Engineer: The binder covers a mostly helical surface of bacterial ribose 5-phosphate isomerase B, where nonpolar side chains lie among charged ones.

The target sequence is: MKIGISNDHAAVELKQAIIKHLEAKGHEVVNYGTDSTESCDYPIAGKRIGEAVRDKEVDCGISICGTGIGVSLAANKVKGVRAACVSEPVSAMLSKNHNNANVICFGARIVGEELAKAIVDAWLDTPFDGGERHLRRVKMIMDIEK

The starting minibinder is: QTAAEREFEAFADSASRYLLRVKRLDDDDEEFDSLMKLFGEVLARRYPELGSAEEVEQRFEEYYERVAQ

Here is the predicted structure of the unmutated complex.
Amino acid sequence: MKIGISNDHAAVELKQAIIKHLEAKGHEVVNYGTDSTESCDYPIAGKRIGEAVRDKEVDCGISICGTGIGVSLAANKVKGVRAACVSEPVSAMLSKNHNNANVICFGARIVGEELAKAIVDAWLDTPFDGGERHLRRVKMIMDIEK
Amino acid sequence: QTAAEREFEAFADSASRYLLRVKRLDDDDEEFDSLMKLFGEVLARRYPELGSAEEVEQRFEEYYERVAQ
């Protein structure tokens, strides 16, 4: 699948590791993030990945900052985006399975490389439930932004 | 214990504790069974070096039973 990724300066190395991991698994990865460690503003990264997902430039998105919280806040301001900020694989799985998250966010100062790979794999490899209960609640979430 | 085994156990522990709360707080057998299956399948895909899919799924179920005691 085609996966977008964005980051701020805290996550340059972690982003590169995630790109390599996803490419090794056969995904196409579009790098919307910075490759420079010069300080930059995380809302730029969050907005950019949100727009990429909204505009269907990619099938889904990953955004990484120091904690993951800021990029998730920014991405969620973009219409159509359901960004989940997570720090371990169970919440990553359930963000997809229950909430149909189309953007996953985490923090380079919170999780290490192997945990980040487990988060991304859990999110990508888990289907949305699609049952009436979860589908209804996802629609309610999306109706808020109308 | 290998890195894969340590990672499996950390993941399985988190999943098992989530399942315990589903059982204790929601008392929803259908949701519990669905999540048990889902967690087992994801663990089996993530840690194929630990055995066949069936073996890893069974290993998770056994892990849950130990945590639930």
């Amino acid at each position: 699948m085609k996966i977008g990724i964005s980051n701020d300066h805290a996550a340059v190395e972690l982003k590169q590791a995630i790109i390599k991991h996803l490419e090794a698994k056969g995904h196409e990865v579009v790098n919307y993030g910075t490759d420079s460690t010069e300080s930059c503003d995380y809302p730029i990264a969050g907005k950019r990945i949100g727009e990429a997902v909204r505009d269907k430039e990619v099938d889904c998105g990953i955004s990484i900052c120091g904690t993951g919280i800021g990029v998730s806040l920014a991405a969620n301001k973009v219409k159509g985006v359901r960004a989940a900020c997570v720090s371990e694989p169970v919440s990553a799985m359930l963000s997809k399975n229950h909430n149909n998250a189309n953007v996953i966010c985490f923090g380079a100062r919170i999780v290490g490389e192997e945990l980040a790979k487990a988060i991304v794999d859990a999110w990508l490899d888990t289907p949305f439930d699609g049952g009436e209960r979860h589908l209804r609640r996802v629609k309610m979430i999306m109706d808020i932004e109308k | 214990q290998t890195a894969a085994e340590r990672e499996f156990e950390a993941f399985a522990d988190s999943a098992s504790r989530y399942l315990l709360r589903v059982k204790r707080l929601d008392d929803d057998d259908e949701e519990f069974d669905s999540l048990m299956k889902l967690f087992g399948e994801v663990l089996a895909r993530r840690y194929p070096e630990l055995g066949s899919a069936e073996e890893v799924e069974q290993r998770f179920e056994e892990y849950y039973e130990r945590v639930a005691q």

Analyst: All structures and outcomes here are computed, with no experimental check. The binder's first two helices cover the target's P89, V90, M93 and L94 and reach toward E114, D121 and R133. Residues numbered above 69 always belong to the target.

Engineer: What do A3E, R24L and L25I do? None of the original residues has a steady target contact.

Analyst: That design is predicted to bind worse than the start, with no reliable pose. The contacts don't explain why.

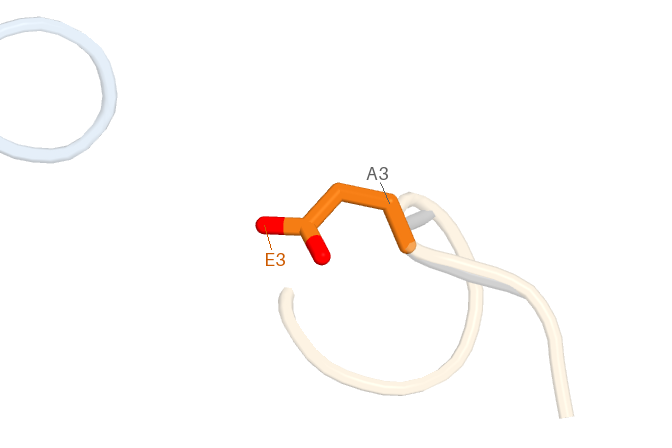
A3E, with no target residue near enough to draw; close-ups show old side chains in gray, new ones in orange and target residues in blue. Each close-up shows one of several predicted models, with close polar atoms joined by dashes; the discussion ignores those that don't recur across predictions.

Engineer: And L35V, L38K and R45K? L35 grazes the target's L94, N97 and H98, L38 rests on M93, N97 and T126, and R45 hydrogen-bonds to D125's backbone.

Analyst: It is predicted to bind far worse and has no convincing placement. Burying lysine's charge against M93 may be costly, though the mutations aren't separated.

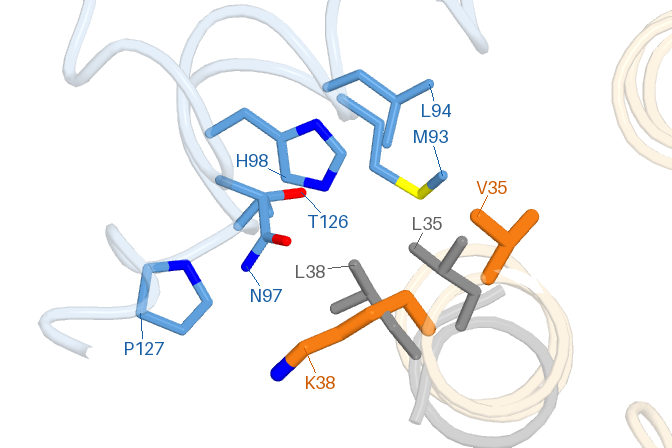
L38K and L35V near the target's M93, L94, N97 and H98.

Engineer: What about L38A, R45W and R46Y? Besides those L38 and R45 contacts, R46 forms a salt bridge with the target's D121.

Analyst: This too is predicted to bind far worse, with an uncertain pose. Alanine offers less nonpolar surface and tyrosine cannot form the salt bridge, so either could contribute.

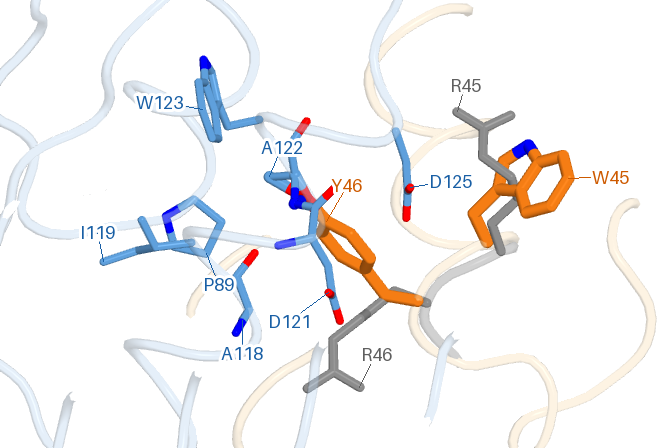
R46Y and R45W near the target's D121, A122 and D125.

Engineer: Take V42F, E57R and Y63K. V42 touches the target's M93; the others, in helix 3, make no steady contact.

Analyst: The design is predicted to bind better and becomes the best so far. F42 spans M93, D121 and A122. Y18 gains H98 and R46 gains A118, while R45 loses its backbone bond. The ring plausibly fills space valine leaves open, but R57 and K63 could help indirectly.

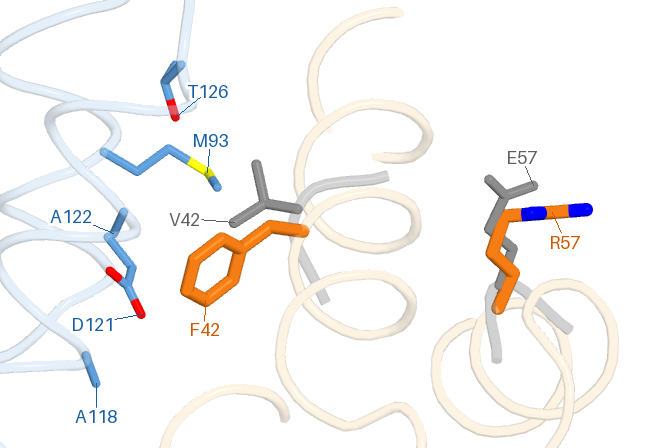
V42F and E57R, with the target's M93, D121 and A122.

Engineer: How does A15L fare on that design? A15 only brushes the target's V90.

Analyst: It is predicted to bind far worse. L15 meets V90 and R45 regains its bond, but F39 loses V90 and Y18 loses H98. The larger side chain probably crowds its neighbors.

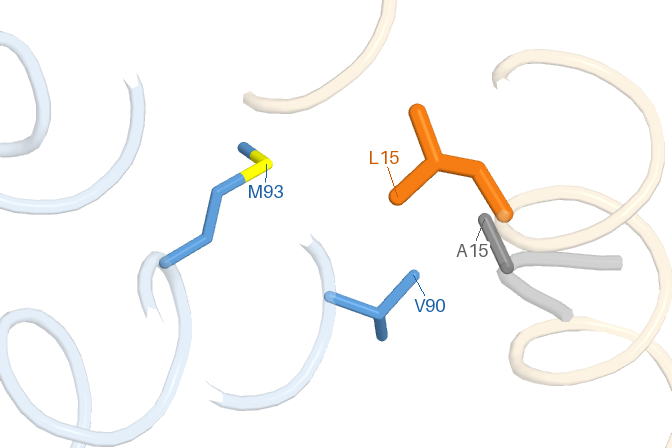
A15L beside the target's V90 and M93.

Engineer: And S14I, where serine lies against the target's V90?

Analyst: This one is predicted to bind better, so it carries forward. I14 contacts E88 as well as V90. A branched hydrocarbon likely suits valine better than a hydroxyl does.

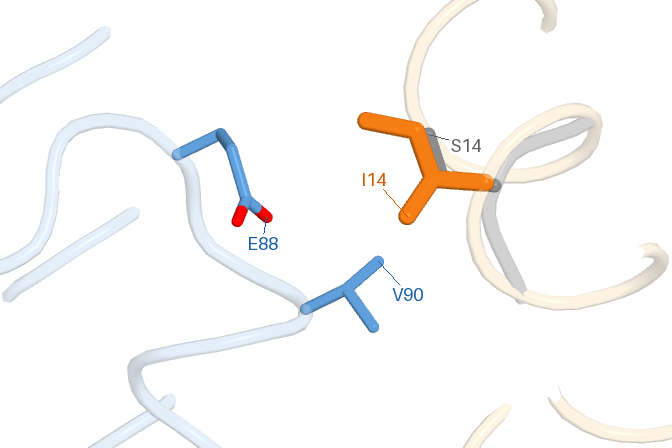
S14I beside the target's E88 and V90.

Engineer: What about A3E, E7L and S34R? E7 just reaches the target's E114, and the others have no steady partner.

Analyst: Together they are predicted to bind better, giving a new best design so far. E3 lies against E114, L7 meets E114 and L115, and R34 hydrogen-bonds to N97 and pairs with D129. L38 gains contact with M93 and N97, though Y18 loses H98 and R46 loses a salt bridge to E114. Added nonpolar packing and the new charge pair may share the credit.

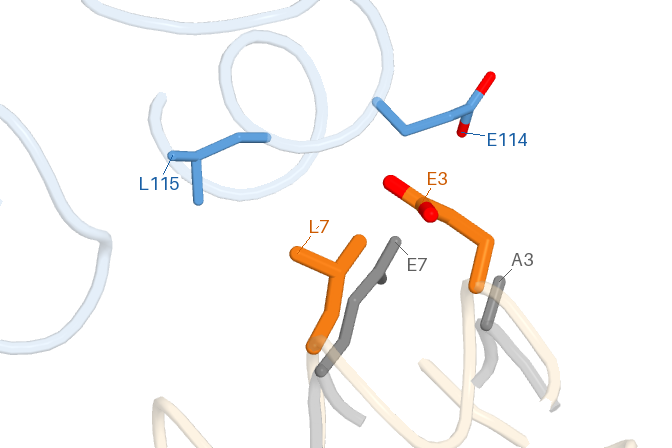
E7L and A3E beside the target's E114 and L115.

Engineer: Consider Y18M, F39W and R46F. Y18 sits on the target's L94, F39 on V90, M93 and L94, and R46 on A118 and D121.

Analyst: The design is predicted to bind far worse than the best so far, and its pose is unreliable. Tryptophan may be too bulky there, and phenylalanine cannot balance D121's charge.

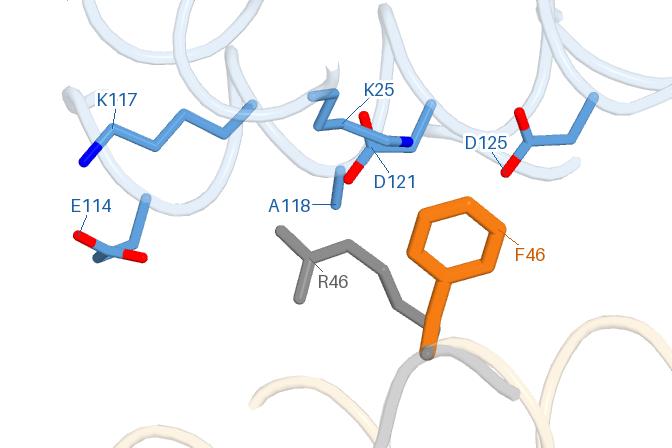
R46F laid onto the earlier design's pose, near the target's A118 and D121.

Engineer: And E3R, L7I and Y18L? The current residues touch the target's E114, E114 with L115, and L94, respectively.

Analyst: That is predicted to bind worse. R3 and I7 keep the same partners, with no salt bridge from R3, while L18 only skims V90 and L94. Losing the ring's coverage may matter.

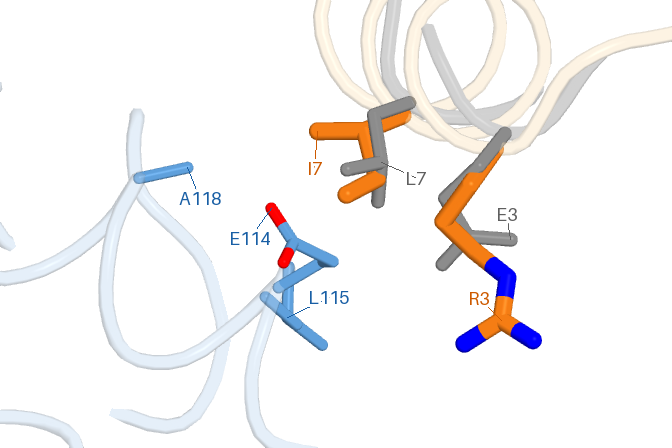
L7I and E3R near the target's E114, L115 and A118.

Engineer: What happens with L7R, R34Y and F42Y? L7 meets the target's E114 and L115, R34 engages N97 and D129, and F42 covers M93, D121 and A122.

Analyst: It is predicted to bind far worse. Y42 keeps those contacts and hydrogen-bonds to A118's backbone, but R7 hardly reaches its partners. Y34 retains N97 without the salt bridge, and the binder's E31 sits near the like-charged D129. Those drawbacks probably outweigh the added bond.

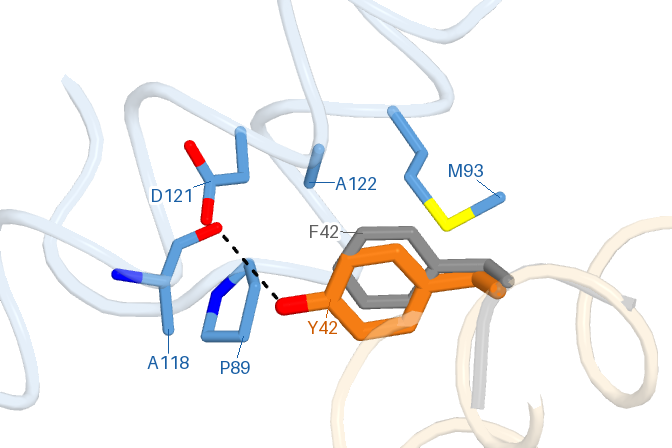
F42Y among the target's M93, A118, D121 and A122.

Engineer: How about F11L, A15R and E31N? F11 covers the target's P89, V90 and M93, A15 brushes V90, and E31 hydrogen-bonds to H98.

Analyst: The combination is predicted to bind far worse, without a dependable pose. Crowding at position 15 would fit the A15L result, though it isn't isolated here.

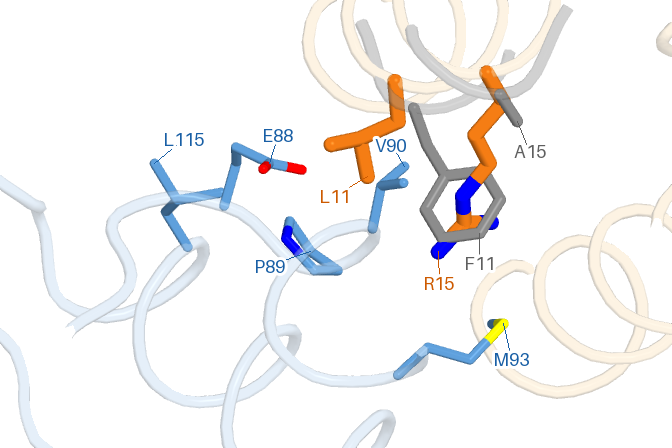
F11L and A15R near the target's P89, V90 and M93.

Engineer: And Y18L, F42L and R46T? These replace the rings on the target's L94 and M93, and D121's salt-bridge partner.

Analyst: Again it is predicted to bind far worse, with no settled placement. Shrinking all three likely sacrifices both packing and charge pairing.

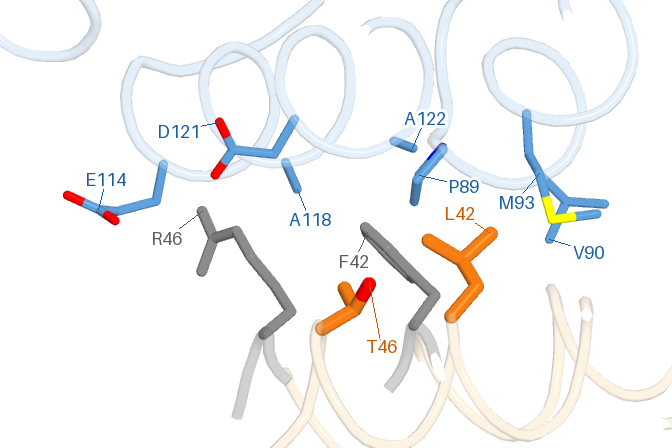
F42L and R46T near the target's M93, A118 and D121.

Engineer: What does F11T do alone, given F11's contacts with the target's P89, V90 and M93?

Analyst: It is predicted to bind about as well, and F11 stays. T11 touches only P89, but F42 now reaches P89 too and R45 pairs with D125, which may compensate.

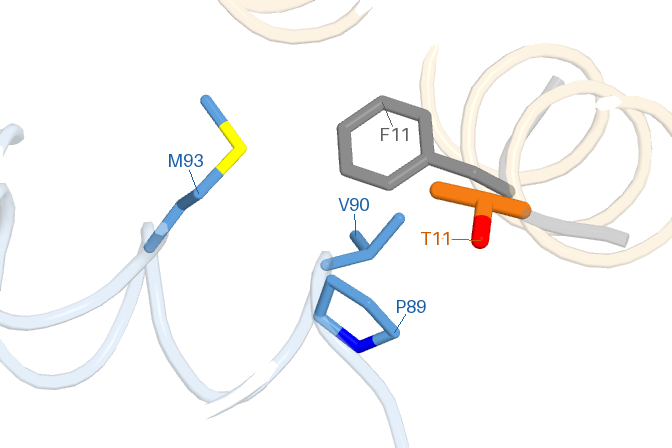
F11T beside the target's P89, V90 and M93.

Engineer: Take Y18T, F39I and F42L, replacing rings that cover the target's V90, M93, L94, D121 and A122.

Analyst: This design is predicted to bind far worse. T18 shifts to V90, I39 keeps only M93, L42 meets M93 and D125, and F11 loses M93. Smaller side chains apparently leave the nonpolar patch poorly covered.

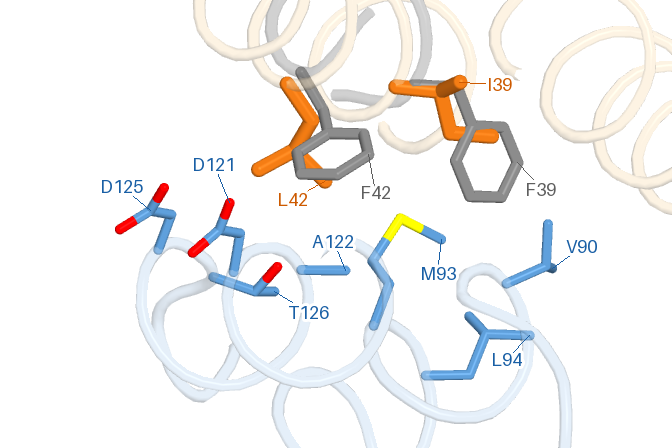
F42L and F39I near the target's V90, M93, L94 and A122.

Engineer: And F39M, F42L and R46N? Both phenylalanines rest on the target's M93, and R46 pairs with D121.

Analyst: It is predicted to bind far worse, and no clear pose emerges. Losing rings and charge together is a plausible cause.

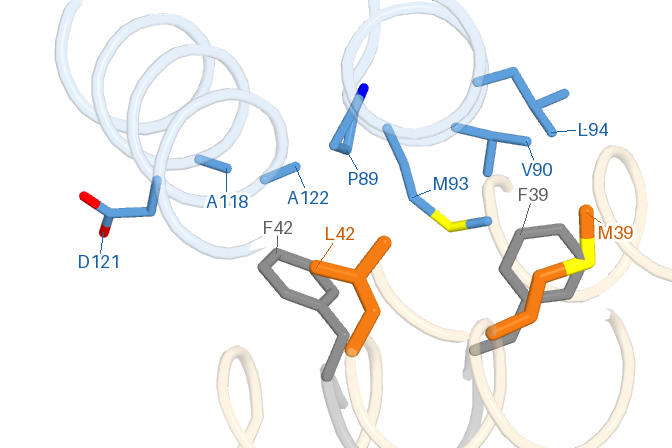
F42L and F39M near the target's V90, M93 and A122.

Engineer: What about I14L, F42W and R45N? I14 touches the target's E88 and V90, F42 covers M93, D121 and A122, and R45 grazes D125.

Analyst: The design is predicted to bind about the same and isn't kept. L14 and W42 retain those partners, and W42 adds a hydrogen bond to D125. N45 has no steady contact and R46 loses A118, so gains and losses may cancel.

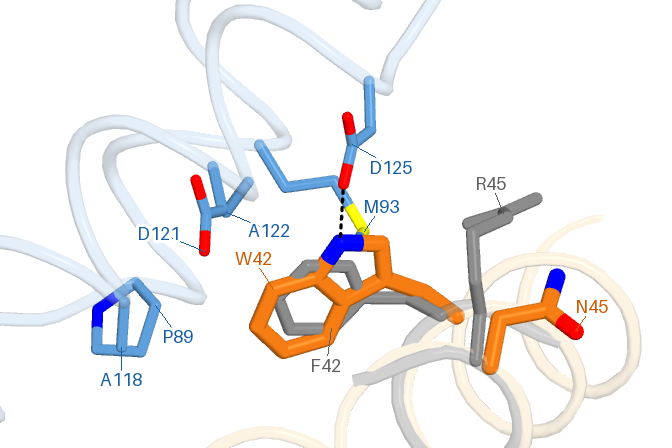
F42W and R45N near the target's M93, D121, A122 and D125.

Engineer: Which design is best overall?

Analyst: The one carrying A3E, E7L, S14I, S34R, V42F, E57R and Y63K. It is predicted to bind far better than the start, with a confidently modelled interface.

Its sequence is: QTEAERLFEAFADIASRYLLRVKRLDDDDEEFDRLMKLFGEFLARRYPELGSAEEVRQRFEEKYERVAQ

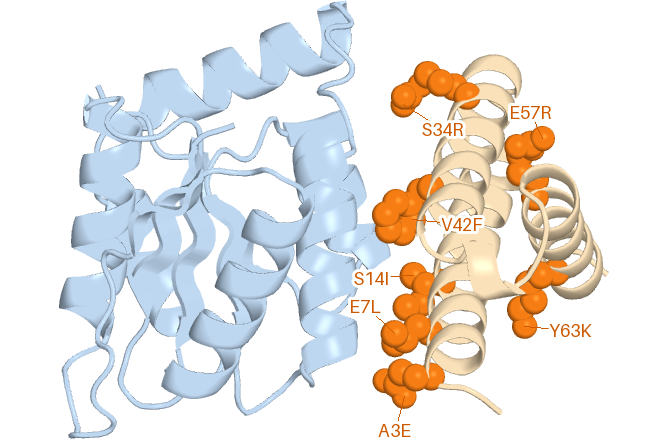
The final complex, with the target pale blue, the binder pale orange and changed side chains as orange spheres.

Engineer: What does this target want from a binder?

Analyst: The predictions favor nonpolar cover over the target's V90, M93 and L94, supplied by the binder's L38, I14 and rings at 18, 39 and 42. At the edges, they favor L7 against L115, R34 paired with D129 and R46 with D121. Much of this rests on grouped mutations. Position 11 tolerates threonine, and leucine at 14 with tryptophan at 42 appears acceptable. The predictions argue against enlarging A15, replacing L38 with a small or charged residue, shrinking several rings together, or giving up those salt bridges.